# Mutating a minibinder against a DUF4258 protein

The target was a DUF4258 domain-containing protein from the Parcubacteria group, possibly just one domain of it. The site comprised a helical stretch near its C-terminus, the proline-rich loop leading into it, and neighboring strands and loops.

Target sequence: MKLNFIKTADKFLWTNHAQQKMRFYRLSESRVKRVVRHPARVERGIATETSACMQRGDSRKRKEEVWVMYQRKIQTSKDKIVIISAWRYPGVSPLGEPFPIPEDVLTDLKEFIREKAARC

Starting binder: MPAAPRPLTKAELRQLDADFDEMIALLRRNGLGRPWKSPADRRRYRELMERVARAANLVFFNQ

Co-folded model of the target and the binder:
């Protein structure tokens, strides 16, 4: 697997599903970009060419993680970073177990896959 | 090696729906925001994630 930095010049594309989750979880575009650019943890996403990445979002009263799932599309000029979904997880997820995807996000991921399958 | 790109069959789409439904049922049984209580349920959830990923790879590889 080739390691590529997410560059400031890379283009972020926001899916409808991601925008809905960002509103629900109160995540700004700036916060999501920060997670993708400087992740503390990276996992394989729902498919091989997708990634799920995380930063801690702790407050004084609780531990929390902010997760972002995205697809990087490598281009001849600049890459496109398609934000598939984003969410908050209450607590600290253990390494070595499946990373936490809430039920509402799983439902959206199914729809995302079905939408891409329709374009095949 | 990735398989040749192709659309999912009707049967594969039904299996995808069923796999997601089972993943959601496992999450509801365990409770969100908790470690997995049952090692068997964790193993099944992982297995379902892998099956979904294989189906999704056929679709994403086409892009």
């Amino acid at each position: 697997m080739k390691l590529n930095f997410i560059k400031t010049a890379d283009k972020f594309l926001w899916t409808n599903h991601a925008q809905q989750k960002m509103r629900f979880y109160r995540l700004s575009e700036s916060r999501v970009k920060r997670v993708v650019r400087h992740p503390a943890r990276v996992e394989r996403g729902i498919a091989t060419e997708t990634s799920a990445c995380m930063q801690r979002g702790d407050s004084r009263k609780r531990k929390e993680e902010v997760w972002v799932m995205y697809q990087r599309k490598i281009q001849t000029s600049k890459d496109k970073i398609v934000i598939i979904s984003a969410w908050r997880y209450p607590g600290v997820s253990p390494l070595g177990e499946p990373f936490p995807i809430p039920e509402d996000v799983l439902t959206d991921l199914k729809e995302f896959i079905r939408e891409k399958a329709a374009r095949c | 090696m990735p398989a040749a790109p192709r659309p999912l069959t009707k049967a594969e789409l039904r299996q995808l729906d069923a796999d997601f439904d089972e993943m959601i049922a496992l999450l509801r049984r365990n409770g969100l925001g908790r470690p997995w209580k049952s090692p068997a349920d964790r193993r099944r959830y992982r297995e379902l994630m892998e099956r979904v990923a294989r189906a999704a790879n056929l679709v994403f590889f086409n892009q």

The 63-residue binder lay across this site with two helices and their flanking loops. Every structure and outcome here was computed, and none was measured in a lab.

## Y45N

Binder Tyr45, in helix 2, packed on target Pro98. When Y45N was introduced, predicted binding declined sharply. Asn45 only grazed the proline, and binder Arg42 and Arg46 lost packing on the same loop. Asparagine was probably too short to support that patch.

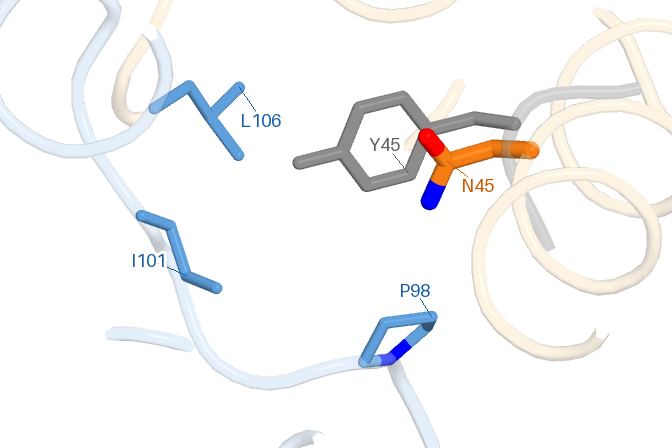
Y45N beside target Pro98, Ile101 and Leu106, with the old side chain gray, the new one orange and target residues blue. Throughout, dashed lines are the polar contacts of just the one model drawn; a bond that most other predictions lack is treated as absent in the text.

## A18R/A56G/L58G

Binder Ala56, in helix 2, rested on target Ala47 and Ile113, while Ala18 and Leu58 had no lasting partners. I'd call this candidate a loser for predicted binding. Arg18 found no partner, and both glycines merely brushed the target. Removing a packed methyl group may have hurt, as may putting two flexible glycines in a helix.

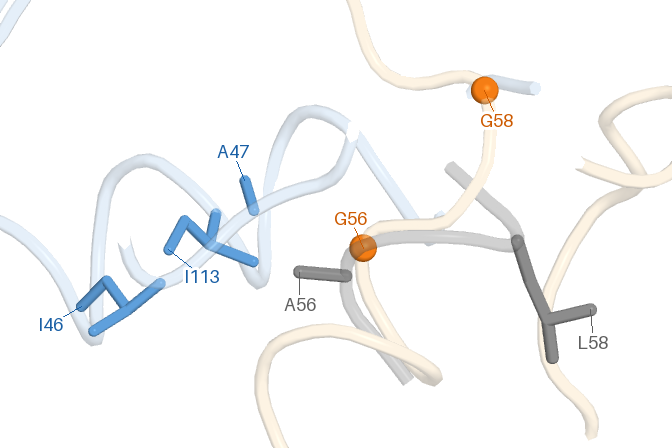
A56G and L58G with target Ile46, Ala47 and Ile113.

## F20N/R28P/Y45R

In binder helix 1, Phe20 packed on target Ile46, Leu106, Leu109, Lys110 and Ile113, and Arg28 formed a salt bridge with Glu103. Tyr45 lay on target Pro98. Predicted binding went steeply downward. No reliable placement emerged, so I could only suspect the loss of the hydrophobic ring at 20 and the helix-breaking proline at 28.

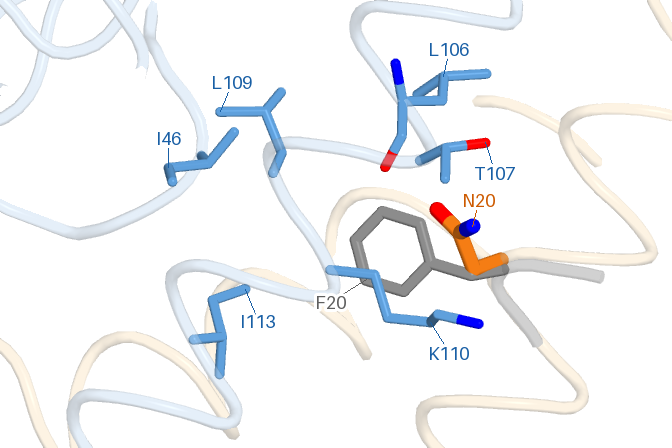
F20N among target Ile46, Leu106, Leu109, Lys110 and Ile113.

## N57D

Binder Asn57, late in helix 2, packed on target Thr48 and hydrogen-bonded to it, backbone included. With N57D included, the binder was expected to outbind the starting design, and it became the best design so far. Asp57 made the same contacts, so they did not explain the gain. Perhaps the carboxylate accepted those hydrogen bonds more strongly than the amide.

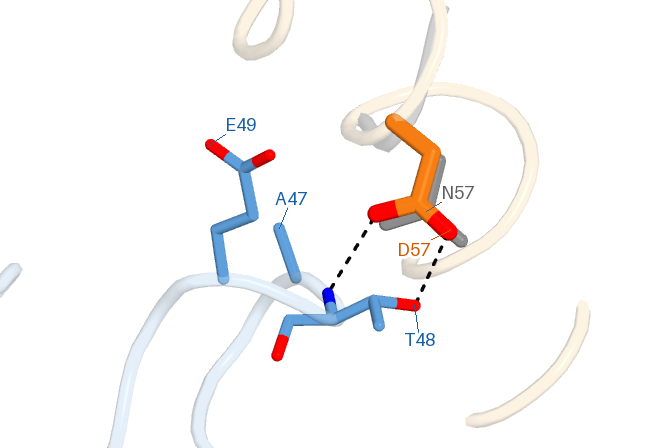
N57D beside target Ala47, Thr48 and Glu49.

## D17E/R42Y/A56Y

Binder Asp17 and Arg42 formed salt bridges with target Arg114 and Glu97, respectively, and Ala56 sat against Ala47 and Ile113. In silico, affinity fell far below that of the best design so far. The complex could not be modelled with confidence. Tyrosine may have been too bulky at 56, though the altered charge pairs could also have contributed.

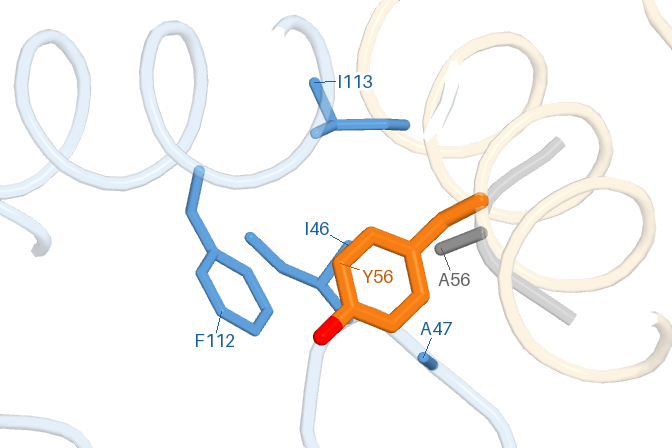
A56Y with target Ile46, Ala47, Phe112 and Ile113.

## L8Q/R42P/F60K

Binder Leu8 packed on target Ala117, and Arg42 on Glu97 and Pro98. Phe60, just past helix 2, met target Ala47, Thr50, Phe112 and Lys116. Judged against the best design so far, these mutations greatly diminished predicted binding. Gln8 and Pro42 kept only faint contacts, and Lys60 none that lasted. A positive charge probably suited that largely nonpolar patch poorly, and proline may have strained helix 2.

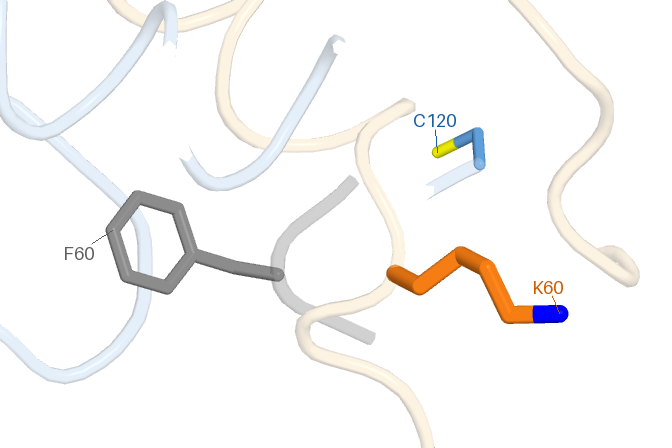
F60K with target Cys120, the old binder laid onto the new pose.

## M49E/A56G/V59P

Along binder helix 2, Met49 touched target Phe99, Ala56 touched Ala47 and Ile113, and Val59 touched Lys116, Ala117 and Cys120. When these mutations went in, modelled binding dropped heavily. All three positions lost their packing, and binder Asp57 lost its bond to the backbone of target Thr48. Glycine and proline together plausibly loosened the end of the helix.

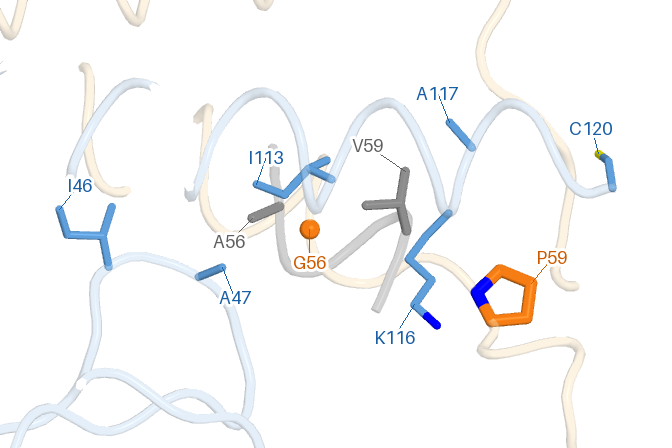
A56G and V59P with target Ala47, Ile113, Lys116, Ala117 and Cys120.

## L13T

Binder Leu13, in helix 1, only skimmed target Arg114. I'd call L13T neutral for predicted binding, and it was not kept. Thr13 packed on Arg114, while binder Leu8 slipped off target Ala117, perhaps an even trade at the rim of the interface.

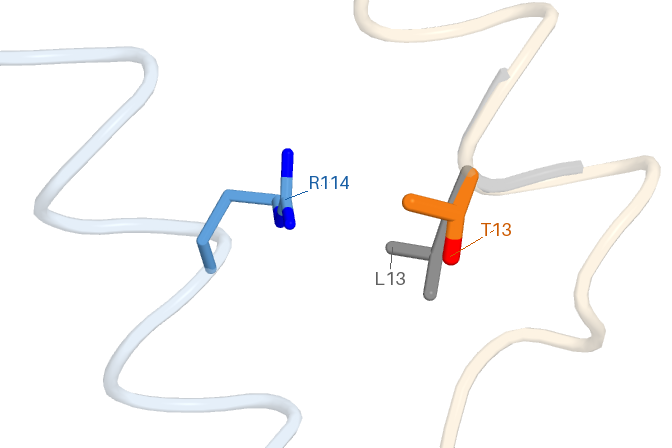
L13T beside target Arg114.

## L13A/M49V/V59R

Binder Leu13 again skimmed target Arg114, Met49 lay on Phe99, and Val59 on Lys116, Ala117 and Cys120. The direction for predicted binding was sharply downward. Ala13 lost touch, Val49 hardly reached target Ile46, and Arg59 shifted onto Ile113 and Ala117. Valine may have been too short at 49, and arginine unwelcome near target Lys116.

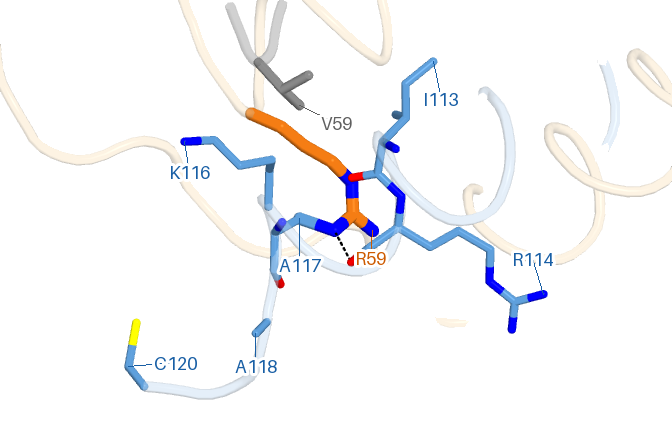
V59R with target Ile113, Lys116, Ala117 and Cys120.

## A3R/D21A/A53S

Binder Ala3, in the N-terminal tail, had no regular partner. Asp21 brushed target Lys110, and Ala53, in helix 2, brushed Ile46 and Ala47. With these mutations the binder was expected to outbind the best design so far, and all three were carried forward. Arg3 and Ala21 stayed clear of the target, while Ser53 hydrogen-bonded to the backbone of target Ile46. That bond was a plausible source of the gain, though it was never isolated.

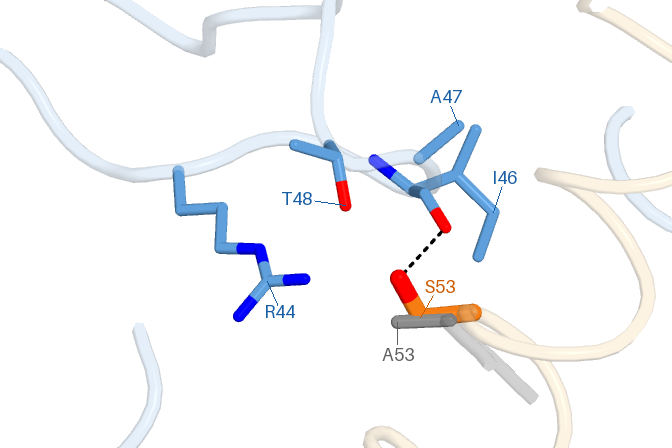
A53S with target Arg44, Ile46, Ala47 and Thr48.

## L8M/Y45R/S53I

Binder Leu8 packed on target Ala117, Tyr45 on Pro98, and Ser53 bonded to the Ile46 backbone. In silico, affinity was on par with the best design so far, which stayed in place. Met8 and Arg45 kept the old partners, and Arg45 added a hydrogen bond to the backbone of target Phe99. Ile53 traded its predecessor's bond for packing on target Arg44, Ile46 and Ala47. Arginine apparently had the reach at 45 that asparagine lacked.

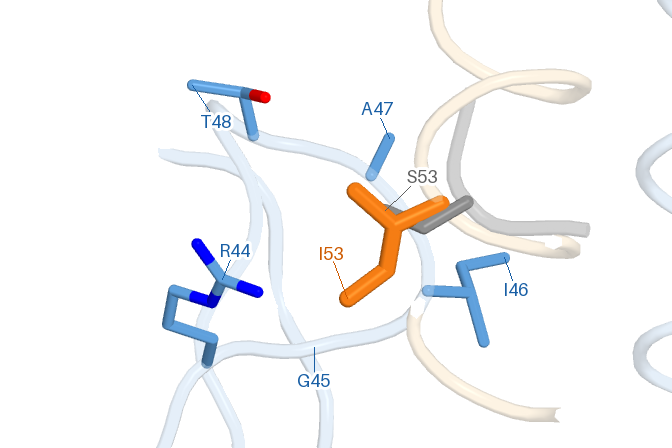
S53I with target Arg44, Ile46 and Ala47.

## P7L/D17Q/R42D

Binder Pro7 lay on target Cys120, Asp17 paired with Lys110 and Arg114, and Arg42 paired with Glu97. Against the best design so far, this set conferred much weaker predicted binding. The binder docked differently, with Leu7 and Asp42 disengaged and Gln17 over at target Gly45 and Ile46. Losing charge pairs on both helices, and placing an acid opposite target Glu97, probably undermined the original pose.

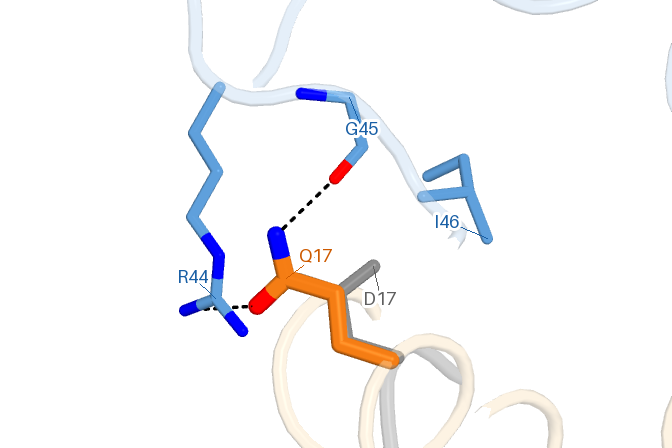
D17Q with target Arg44, Gly45 and Ile46, the old binder laid onto the new pose.

## L13F/F20Y/R46Y

Binder Leu13 now packed on target Arg114, and Phe20 on Leu106, Leu109, Lys110 and Ile113. Binder Arg46 touched target Pro98 and bonded to the Gly96 backbone. When the three aromatics were introduced, predicted binding declined. Phe13 added target Ala117, but Tyr20 lost Leu109 and Tyr46 lost the backbone bond. The hydroxyl at 20 may have fitted poorly against a hydrophobic surface.

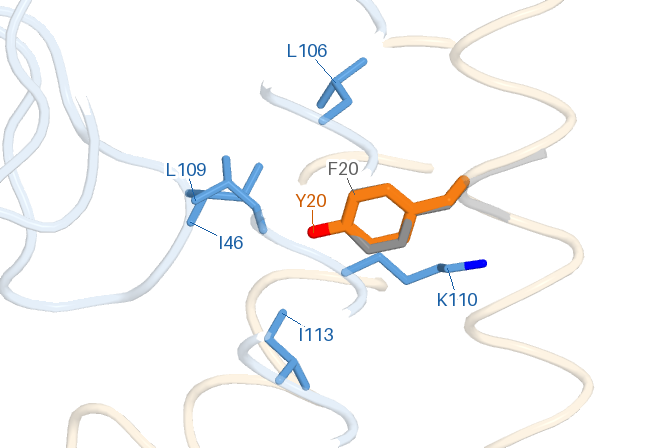
F20Y among target Leu106, Leu109, Lys110 and Ile113.

## P5V/L27V/F60M

Binder Pro5 had no persistent contact, Leu27 in helix 1 packed on target Leu106, and Phe60 met Ala47, Thr50, Gln71, Phe112 and Lys116. I'd call this candidate a winner for predicted binding, and it became the best design so far. Val5 stayed free, Val27 moved to target Glu103, and Met60 kept only Phe112. Binder Leu32 gained target Pro90 and Pro100, so the smaller side chains may have let the binder reseat, though no single mutation could be credited.

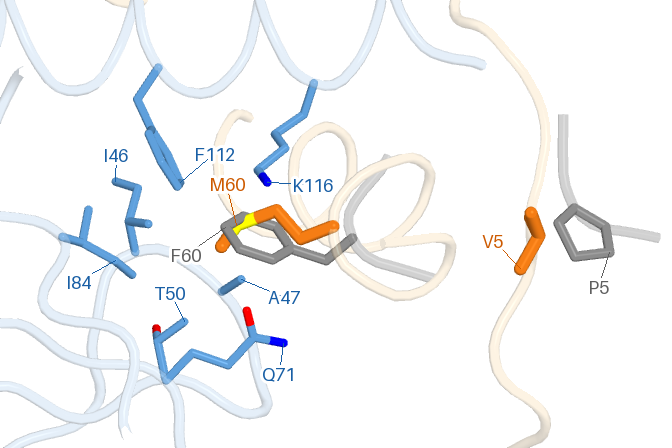
F60M and P5V, with target Ala47, Thr50, Gln71, Phe112 and Lys116.

## F20L/R28A/R42H

Binder Phe20 still covered target Leu106, Leu109, Lys110 and Ile113, while Arg28 and Arg42 paired with Glu103 and Glu97. Predicted binding moved downward. Leu20 reached only target Leu106 and Lys110, Ala28 let go, and His42 packed on Glu97 and Pro98 without a salt bridge. Thinner packing and the missing charge pairs were both likely costs.

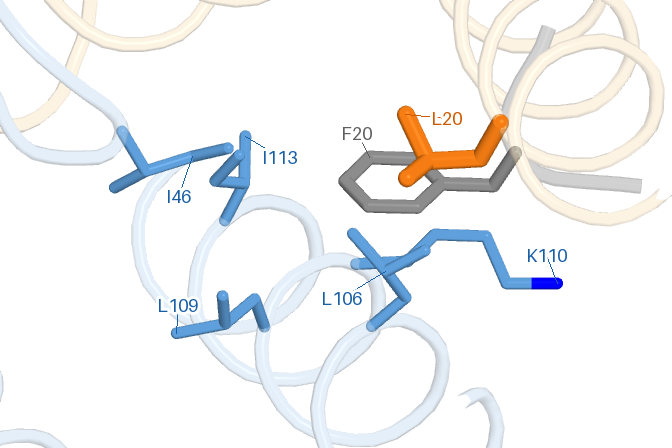
F20L among target Leu106, Leu109, Lys110 and Ile113.

## R3Y/D17Q/R46N

Binder Arg3 had no fixed partner, Asp17 paired with target Arg114, and Arg46 packed on Pro98. With these mutations the binder was expected to underperform the best design so far. Tyr3 remained free and Asn46 kept Pro98. Gln17 hydrogen-bonded to target Lys110 and packed on Arg114, but a neutral amide probably could not replace the salt bridge.

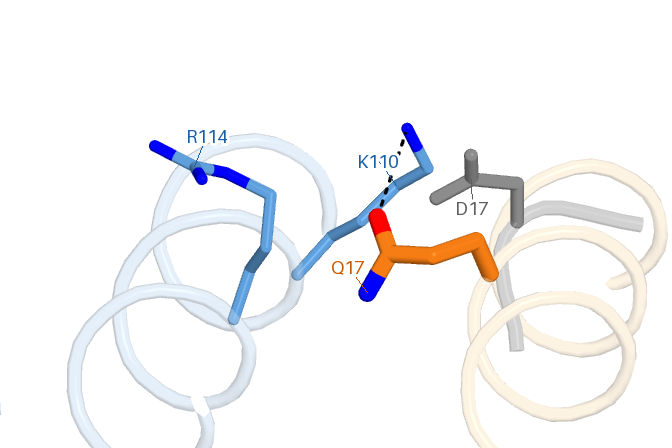
D17Q with target Lys110 and Arg114.

## V52I

Binder Val52, in helix 2, made only glancing contact with target Ile46. In silico, V52I matched the affinity of the best design so far, and it was not adopted. Ile52 packed on Ile46, but binder Arg42 lost its salt bridge to target Glu97, which may have offset any benefit.

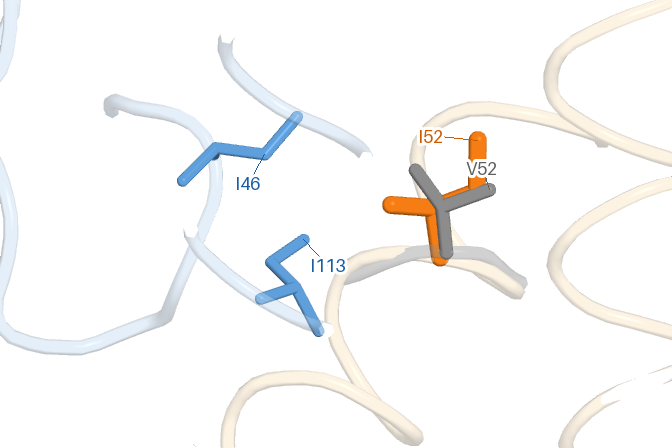
V52I with target Ile46 and Ile113.

## The final design

The overall best carried A3R/P5V/D21A/L27V/A53S/N57D/F60M. It was predicted to bind far better than the starting design, with a confidently modelled interface.

Final sequence: MPRAVRPLTKAELRQLDADFAEMIALVRRNGLGRPWKSPADRRRYRELMERVSRAADLVMFNQ

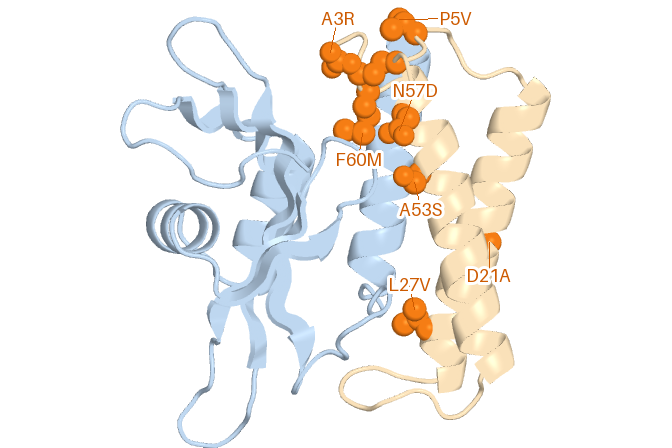
The final complex, with the target pale blue, the binder pale orange and side chains that differ from the start as orange spheres.

## What this target wants

The predictions favored hydrophobic packing along the target's C-terminal helical stretch, with charge pairs around it, although most of this evidence came from combined mutations. Binder Phe20 covered target Leu106, Leu109 and Ile113, and every candidate replacing it fared worse. The binder's Asp17 faced target Arg114, while its Arg28 and Arg42 faced Glu103 and Glu97.

At the end of binder helix 2, the predictions favored alanine at 56, valine at 59 and a nonpolar residue at 60, where methionine served against target Phe112. Asp57 on target Thr48 was the only gain traced to a single mutation. Binder position 53 took either a serine that bonded to the target backbone or an isoleucine that packed there. Position 45 appeared to need a long side chain, tyrosine or arginine, over target Pro98, with binder Leu32 covering nearby prolines.

The predictions argued against putting glycine or proline in the helices, bulk at 56, positive charge at 59 or 60, or shorter side chains at 45 or 49, and against giving up the charge pairs at 17, 28 and 42.